# A nanobody interface with a DUF2442 protein

The target was a DUF2442 domain-containing protein from Herbaspirillum, possibly a single domain of it.

Target sequence: MRWEVVELKQCGKYALQVRFRDGMEGSVRFLPSFFRGVFAELQDPAQFSRVRLVDGVVTWPGELDLAPDAMHDEIKRNGQWLLA

Its site comprised a hydrophobic patch beside an arginine-bearing loop, an acidic stretch of exposed backbone, and the C terminus. The binder was a nanobody of 126 residues.

Starting design: DVQLVESGGGLVQAGGSLRLSCAASGFSLSTSNVYWGRQAPGKGREWVSGIFGIHAARAYASSVKGRFTISRDNAKNTLYLQMNNLKPEDTALYYCVKSLSGYLDRNVLGSTDVYWGQGTQVTVSS

This is the structural model for those sequences.
């Protein structure tokens, strides 16, 4: 079943709060080491803050997003998702 | 031994859809940076999409965002590219790439530290 994110809020400099269609909630946090390669530009807070939902997917400008199934799995397992 | 085997290509009309598969062996997709690239006849290789290892963070070329979706099935160790609303300019040999790098790199197709599949042909007729 497709894991759709229905609510997204930025809750810190590099932290997001999400809620899925099934009601599950959790946080997504980003360590400095994540901001390499294609994601390097998101270390700029102005760019990070442009995060939005596109068809239930957490997305940034620059054609970057996070797979909702992986997000759901990690939040289900740990209550949060820490990206490094 | 690392092996990447693409399948799912074919002939399709413009506006149609195809799903490409890349069966991986010799490594785990769940912890690897893997990509789709393509090469049209007489043109250079074009970076299409990548998925970052353990986190499944994704990046796309601007020409395919909104139409193509990269995904993987860790249990089957298989990478996918769902291609919707296909256009004649999407005609190319599509191949998957495994990088040894610790991060997702848009320049991966120019690197020597990568493994290549042989590719699957996609042809989109007008």

Numbering runs sequentially along each chain, without an antibody scheme. All structures and binding effects described here were inferred by computation, not observed.

At the start, the binder's CDR2 and the framework after it ran along target Glu63 to Ala67, while CDR3 lay against target Arg36 to Phe39. Each variant was made from, and compared with, the best design so far, called the incumbent. Substituted residues are always the binder's.

## CDR3 and the hydrophobic patch

Consider arginine in place of Tyr103 and lysine in place of Arg106, both in CDR3. Relative to the incumbent, predicted affinity was sharply lowered. Tyr103 had rested on target Arg36 and Gly37, whereas arginine found no stable contact, perhaps repelled by the like charge. Lys106 still touched target Val38 but lost the hydrogen bond to the backbone of target Gly62. Either change could have been responsible.

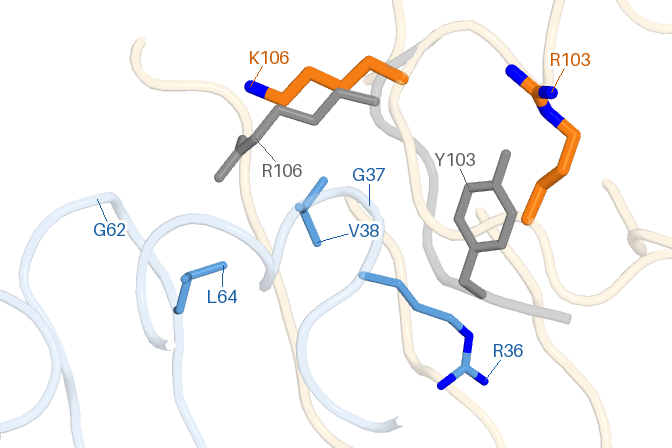
Arginine at 103 and lysine at 106 near target Arg36, Gly37, Val38 and Gly62, with old side chains gray, new ones orange and target residues blue. Throughout, dashed lines are the polar contacts of just the one model drawn; the text counts only contacts that most of the models share.

With asparagine in place of Ala57 in CDR2 and phenylalanine in place of Arg106, affinity was expected to decrease greatly. No reliable pose emerged, so the new contacts were unknown. Ala57 had sat against target Phe34 and Phe39, plausibly a poor setting for a larger, polar group, and phenylalanine could not supply the arginine's hydrogen bond.

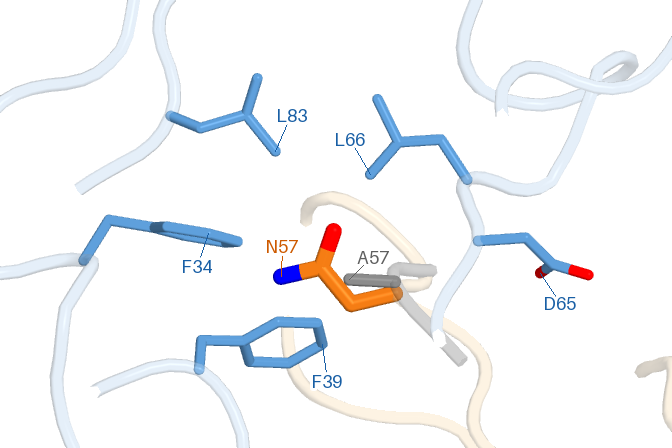
Asparagine at 57, laid onto the incumbent's pose, near target Phe34 and Phe39.

Tryptophan in place of Leu104 yielded a binder predicted to grip the target far less firmly. This CDR3 leucine had nestled against target Val38 and Phe39, with a backbone hydrogen bond to the valine. Tryptophan kept that bond but packed against the target's Phe34 and Phe39. Binder Gly102 lost its backbone bond to target Arg36 and binder Tyr103 left target Gly37, suggesting that the bulky ring disturbed the loop.

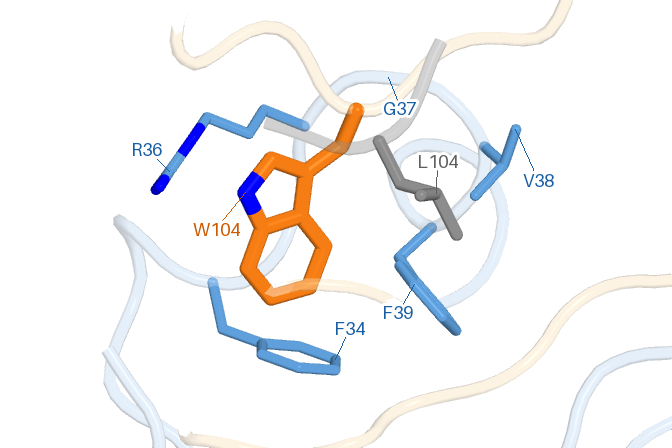
Tryptophan at 104 with target Phe34, Val38 and Phe39.

The variant with histidines in place of Tyr103 and Asp105 was expected to bind much less avidly than the incumbent. Asp105 had only grazed target Val38, while Tyr103 had lain against the target's arginine loop. The complex could not be modelled with confidence, leaving the cause open.

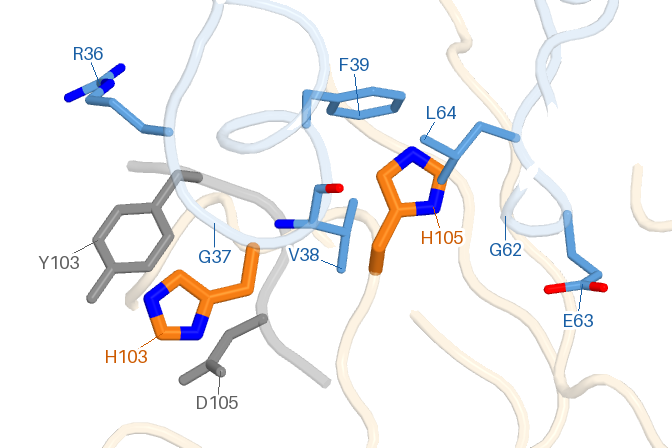
Histidines at 103 and 105, laid onto the incumbent's pose, near target Arg36, Gly37 and Val38.

With histidine in place of Leu104, the complex was predicted to form less readily. The backbone bond survived, but the side chain lay against target Gly37 and Phe39 and no longer against target Val38. A flat, polar ring probably suited this greasy surface less well than leucine did.

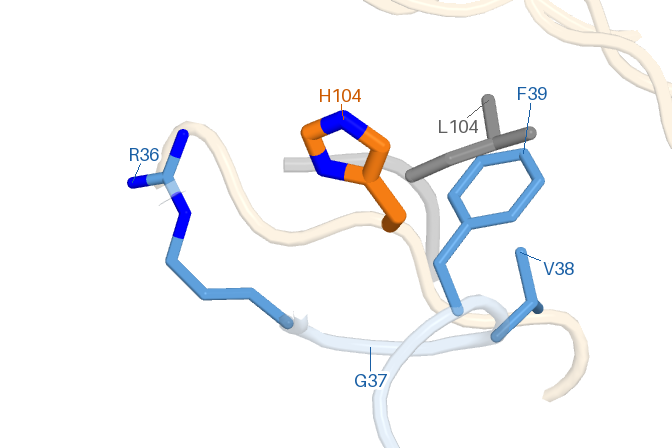
Histidine at 104 with target Gly37, Val38 and Phe39.

## The CDR2 strand and the CDR3 loop

If the binder carried asparagine in place of Arg58 and tyrosine in place of Ala59, it was predicted to bind far less strongly. In CDR2, Arg58 had formed a backbone hydrogen bond and a salt bridge with target Asp65, and Ala59 had touched target Val38. No dependable pose was found. Lost charge and added bulk were both possible explanations.

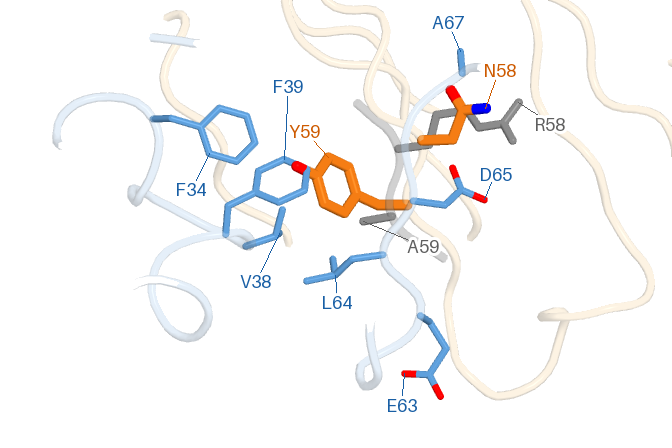
Asparagine at 58 and tyrosine at 59, laid onto the incumbent's pose, near target Val38, Asp65 and Ala67.

Consider next phenylalanine in place of Ala59 and tryptophan in place of Asp105. Computed affinity was greatly lowered, again without a trustworthy pose. Both original residues had been close to target Val38, so there may have been too little room for large rings, although neither substitution was tested alone.

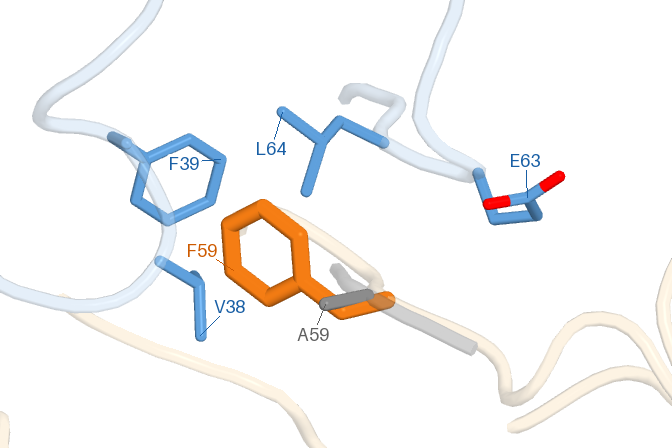
Phenylalanine at 59, laid onto the incumbent's pose, near target Val38, Phe39 and Leu64.

With leucine in place of Tyr103, affinity was expected to decrease. Leucine retained the contact with target Arg36 but not with target Gly37, and the backbone bond from binder Gly102 to target Arg36 disappeared. The branched side chain seemed to seat this part of CDR3 less completely.

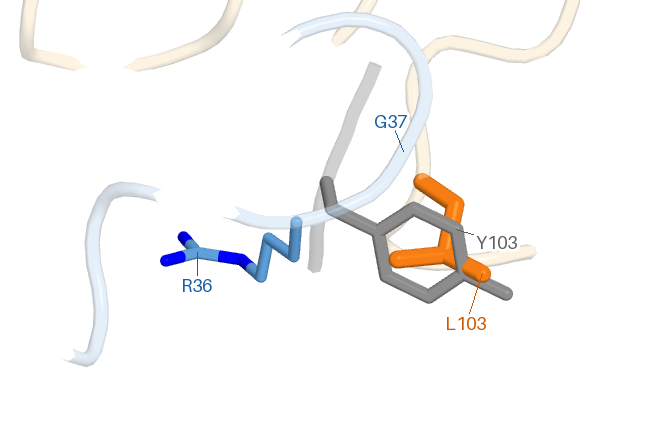
Leucine at 103 beside target Arg36 and Gly37.

Phenylalanine in place of Tyr103 and glycine in place of Leu104 yielded a binder modelled to hold the target far less firmly. Phe103 packed only on target Arg36, and Gly104 kept its backbone bond but had no side chain to cover target Val38 and Phe39. Binder Gly102 also lost its bond, and binder Arg106 left target Val38. The starting design remained the incumbent.

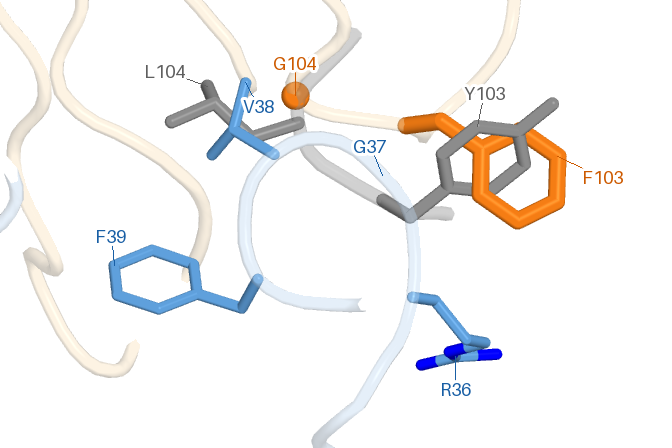
Phenylalanine at 103 and glycine at 104 with target Arg36, Gly37, Val38 and Phe39.

## Around the target's Arg36 and C terminus

The variant with asparagine in place of His55 and aspartate in place of Gly102 was expected to bind more avidly than the incumbent. In CDR2, Asn55 did what histidine had done, resting on target Leu83 and hydrogen bonding to the backbone of target Ala84. Asp102 preserved the backbone bond to target Arg36 and added a salt bridge to it. That charge pair was a plausible source of the gain, though it was not isolated. Both substitutions were carried forward.

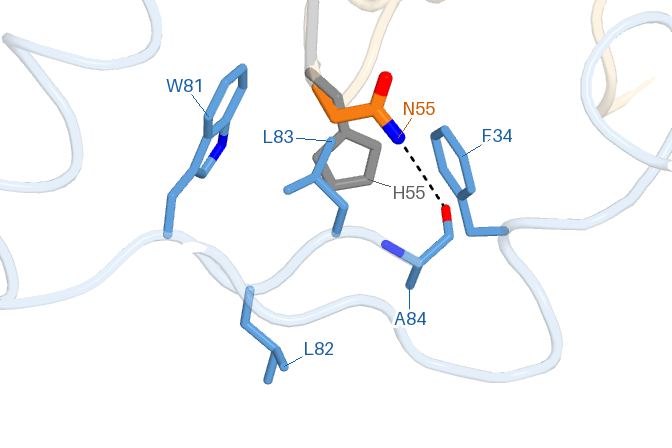
Asparagine at 55 near target Phe34, Leu83 and Ala84.

With aspartate in place of Phe52, in CDR2, the complex was predicted to form more readily. Phenylalanine had only brushed target Arg36, Phe39 and Ala84, and aspartate only brushed target Phe39. The contacts did not explain the gain, although negative charge in the vicinity of target Arg36 may have helped. This variant became the incumbent.

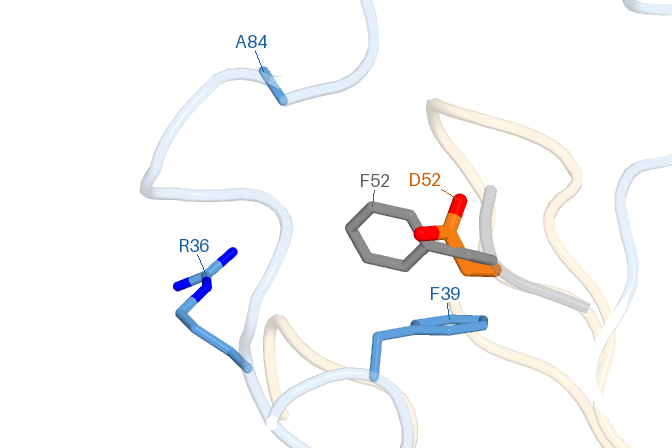
Aspartate at 52 with target Arg36, Phe39 and Ala84.

If this binder was given glycine in place of Leu104, it was predicted to bind much less strongly. Position 104 lost both its packing and its backbone bond. Binder Tyr103 moved from target Gly37 onto target Val38 and Phe39, apparently without making up the loss. As a lone substitution, this pointed to the leucine as an anchor for CDR3.

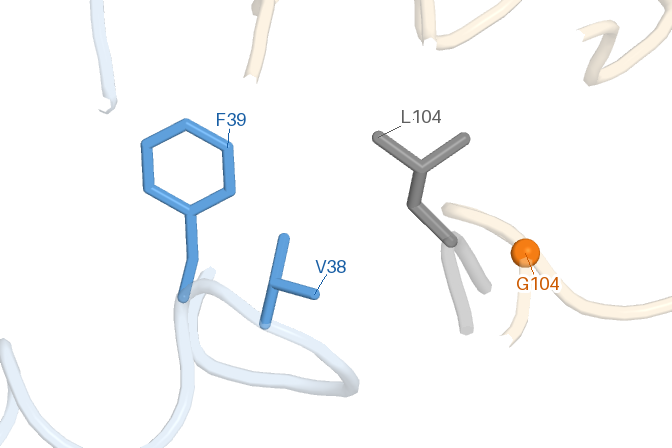
Glycine at 104 opposite target Val38 and Phe39.

Consider glutamate in place of Asp52 and glutamine in place of Tyr103. Relative to the incumbent, predicted affinity was raised. Longer by one methylene, Glu52 formed a salt bridge with target Arg36 and packed against target Phe39. Gln103 covered target Arg36 and Gly37 as tyrosine had, so those contacts did not require a ring. Binder Ala59 eased away from target Val38. The glutamate's reach offered a likely explanation, but the credit belonged to the pair, and both were kept.

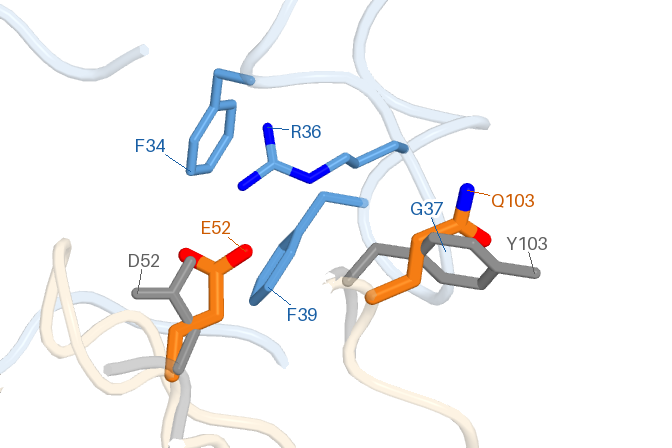
Glutamate at 52 and glutamine at 103 with target Arg36, Gly37 and Phe39.

With aspartate in place of Glu52 and histidine in place of Asn55, affinity was expected to decrease. His55 matched the asparagine's contacts, which by then included target Phe34. Asp52, however, kept neither the salt bridge nor the packing, and binder Asp102 lost its backbone bond to target Arg36. This supported the value of the longer acid without proving it.

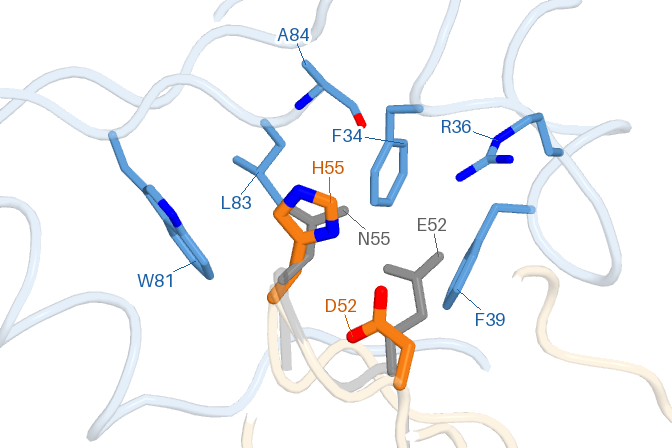
Aspartate at 52 and histidine at 55 with target Phe34, Arg36, Phe39, Leu83 and Ala84.

## Along the target's Asp65 strand and Val38

Tryptophan in place of Ala57 and asparagine in place of Arg58 yielded a binder predicted to grip far less firmly, and its pose was uncertain. Tryptophan may have overfilled the alanine's niche against target Phe34 and Phe39, while neutral asparagine could not form a salt bridge with target Asp65.

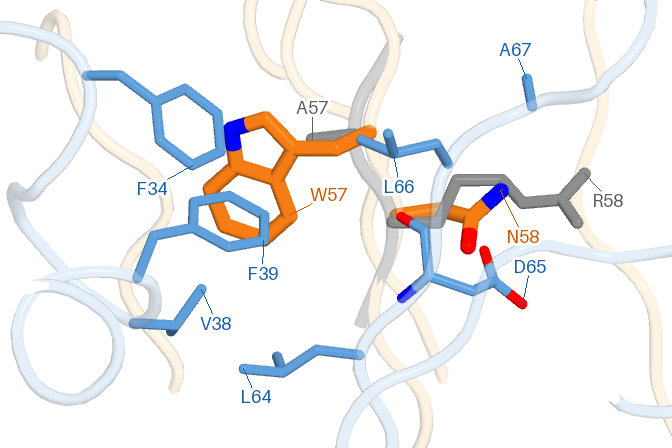
Tryptophan at 57 and asparagine at 58, laid onto the incumbent's pose, near target Phe34, Phe39 and Asp65.

The variant with glycine in place of Ala59 and isoleucine in place of Leu104 was expected to bind far less avidly. Isoleucine reproduced the leucine's contacts, and glycine gave up only a faint touch on target Val38. The contacts therefore left the large loss unexplained. Glycine may have loosened the strand, or isoleucine's branching near the backbone may have fitted poorly.

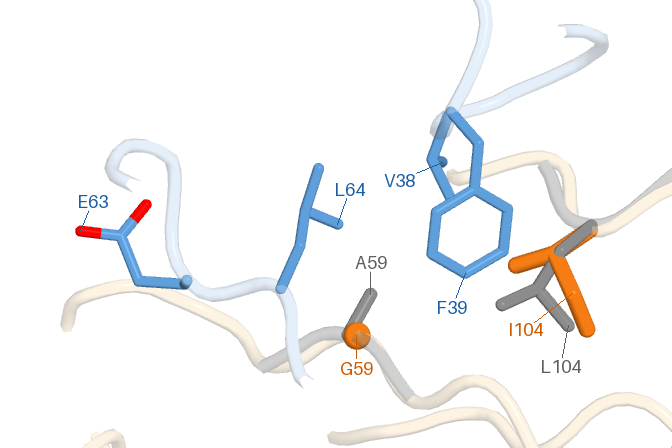
Glycine at 59 and isoleucine at 104 with target Val38, Phe39, Glu63 and Leu64.

With glycine in place of Ala59 and tryptophan in place of Arg106, the modelled complex formed far less readily. Gly59 again only skimmed target Glu63 and Leu64. Trp106 lay against target Val38 but, like lysine earlier, made no hydrogen bond to target Gly62. That missing bond and the glycine were both suspects.

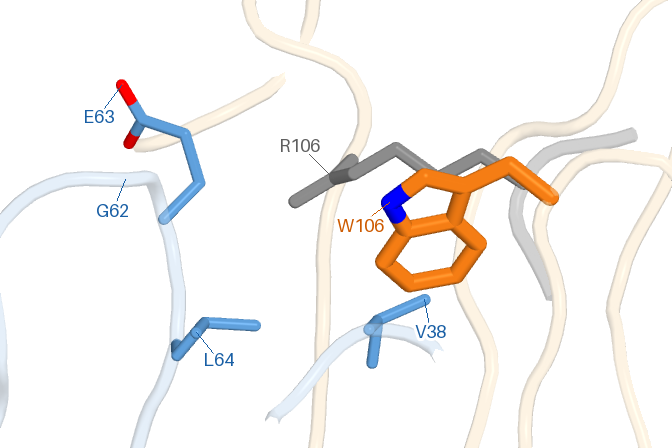
Tryptophan at 106 near target Val38 and Gly62.

If the binder carried lysine in place of Arg58, it was predicted to bind far less strongly. Lysine maintained the backbone bond to target Asp65 and the packing on target Asp65 and Ala67, but the salt bridge vanished. Positive charge alone was apparently insufficient, probably because the pairing depended on the reach and shape of arginine's guanidinium group.

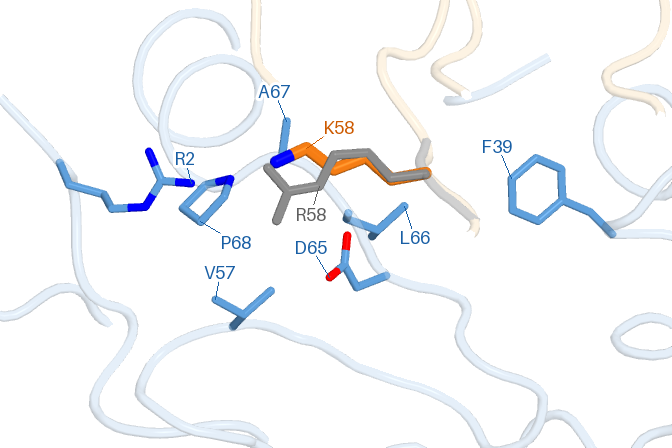
Lysine at 58 with target Asp65 and Ala67.

Consider valine in place of Ala56 and glutamine in place of Ala59, both in CDR2. Predicted affinity was sharply lowered. Val56 kept the backbone bond to target Ala67 and added packing on target Ala67 and Ala70. Gln59 reached target Val38 and Leu64 and hydrogen bonded to the backbone of target Gly62, while binder Arg106 lost its hold on target Val38 and Gly62. Glutamine appeared to displace the arginine, so the new contacts may have cost more valuable ones.

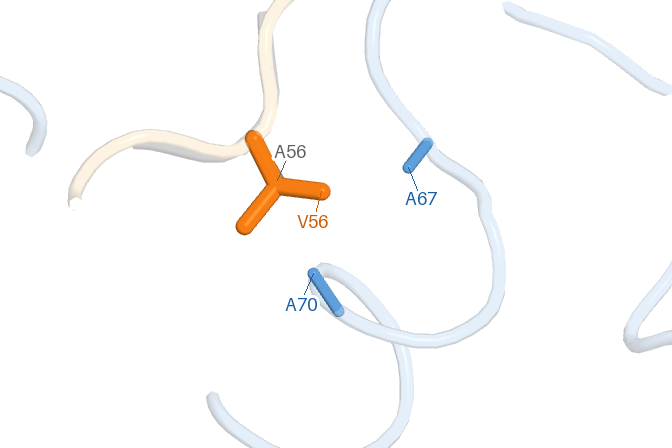
Valine at 56 beside target Ala67 and Ala70.

## What this target wants from a binder

The best design carried Glu52, Asn55, Asp102 and Gln103, and was predicted to bind far better than the starting design, with a confidently modelled interface.

Final design: DVQLVESGGGLVQAGGSLRLSCAASGFSLSTSNVYWGRQAPGKGREWVSGIEGINAARAYASSVKGRFTISRDNAKNTLYLQMNNLKPEDTALYYCVKSLSDQLDRNVLGSTDVYWGQGTQVTVSS

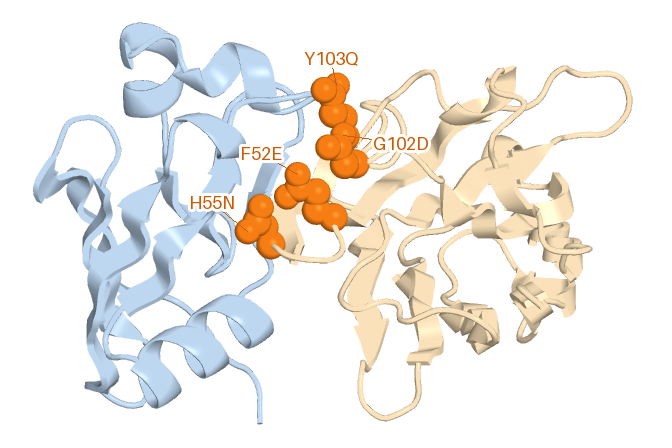
The final complex, with the target pale blue, the binder pale orange and side chains that differ from the start shown as orange spheres.

The predictions favored a binder strand paired with the target's backbone, through Ala56, Arg58 and Tyr60 opposite target Ala67, Asp65 and Glu63. Binder Arg58 and Lys65 formed salt bridges with target Asp65, and position 58 needed arginine rather than lysine. On the hydrophobic patch, the predictions favored leucine at 104 against target Val38 and Phe39, with arginine at 106 bonding to target Gly62. Alanine was preferred at 57 and 59, although these were changed only alongside other positions.

Near target Arg36, the models favored acidic residues. Glutamate at 52 held the salt bridge in the final complex, while Asp102 retained only its backbone bond. Glutamine or tyrosine at 103 covered both target Arg36 and Gly37, and asparagine at 55 engaged the target's C terminus, as histidine also had.

The predictions argued against rings or glycine at 104, leucine at 103 and, less conclusively, positive charge beside target Arg36, added bulk at 57 or 59, glycine at 59 and any loss of Arg106.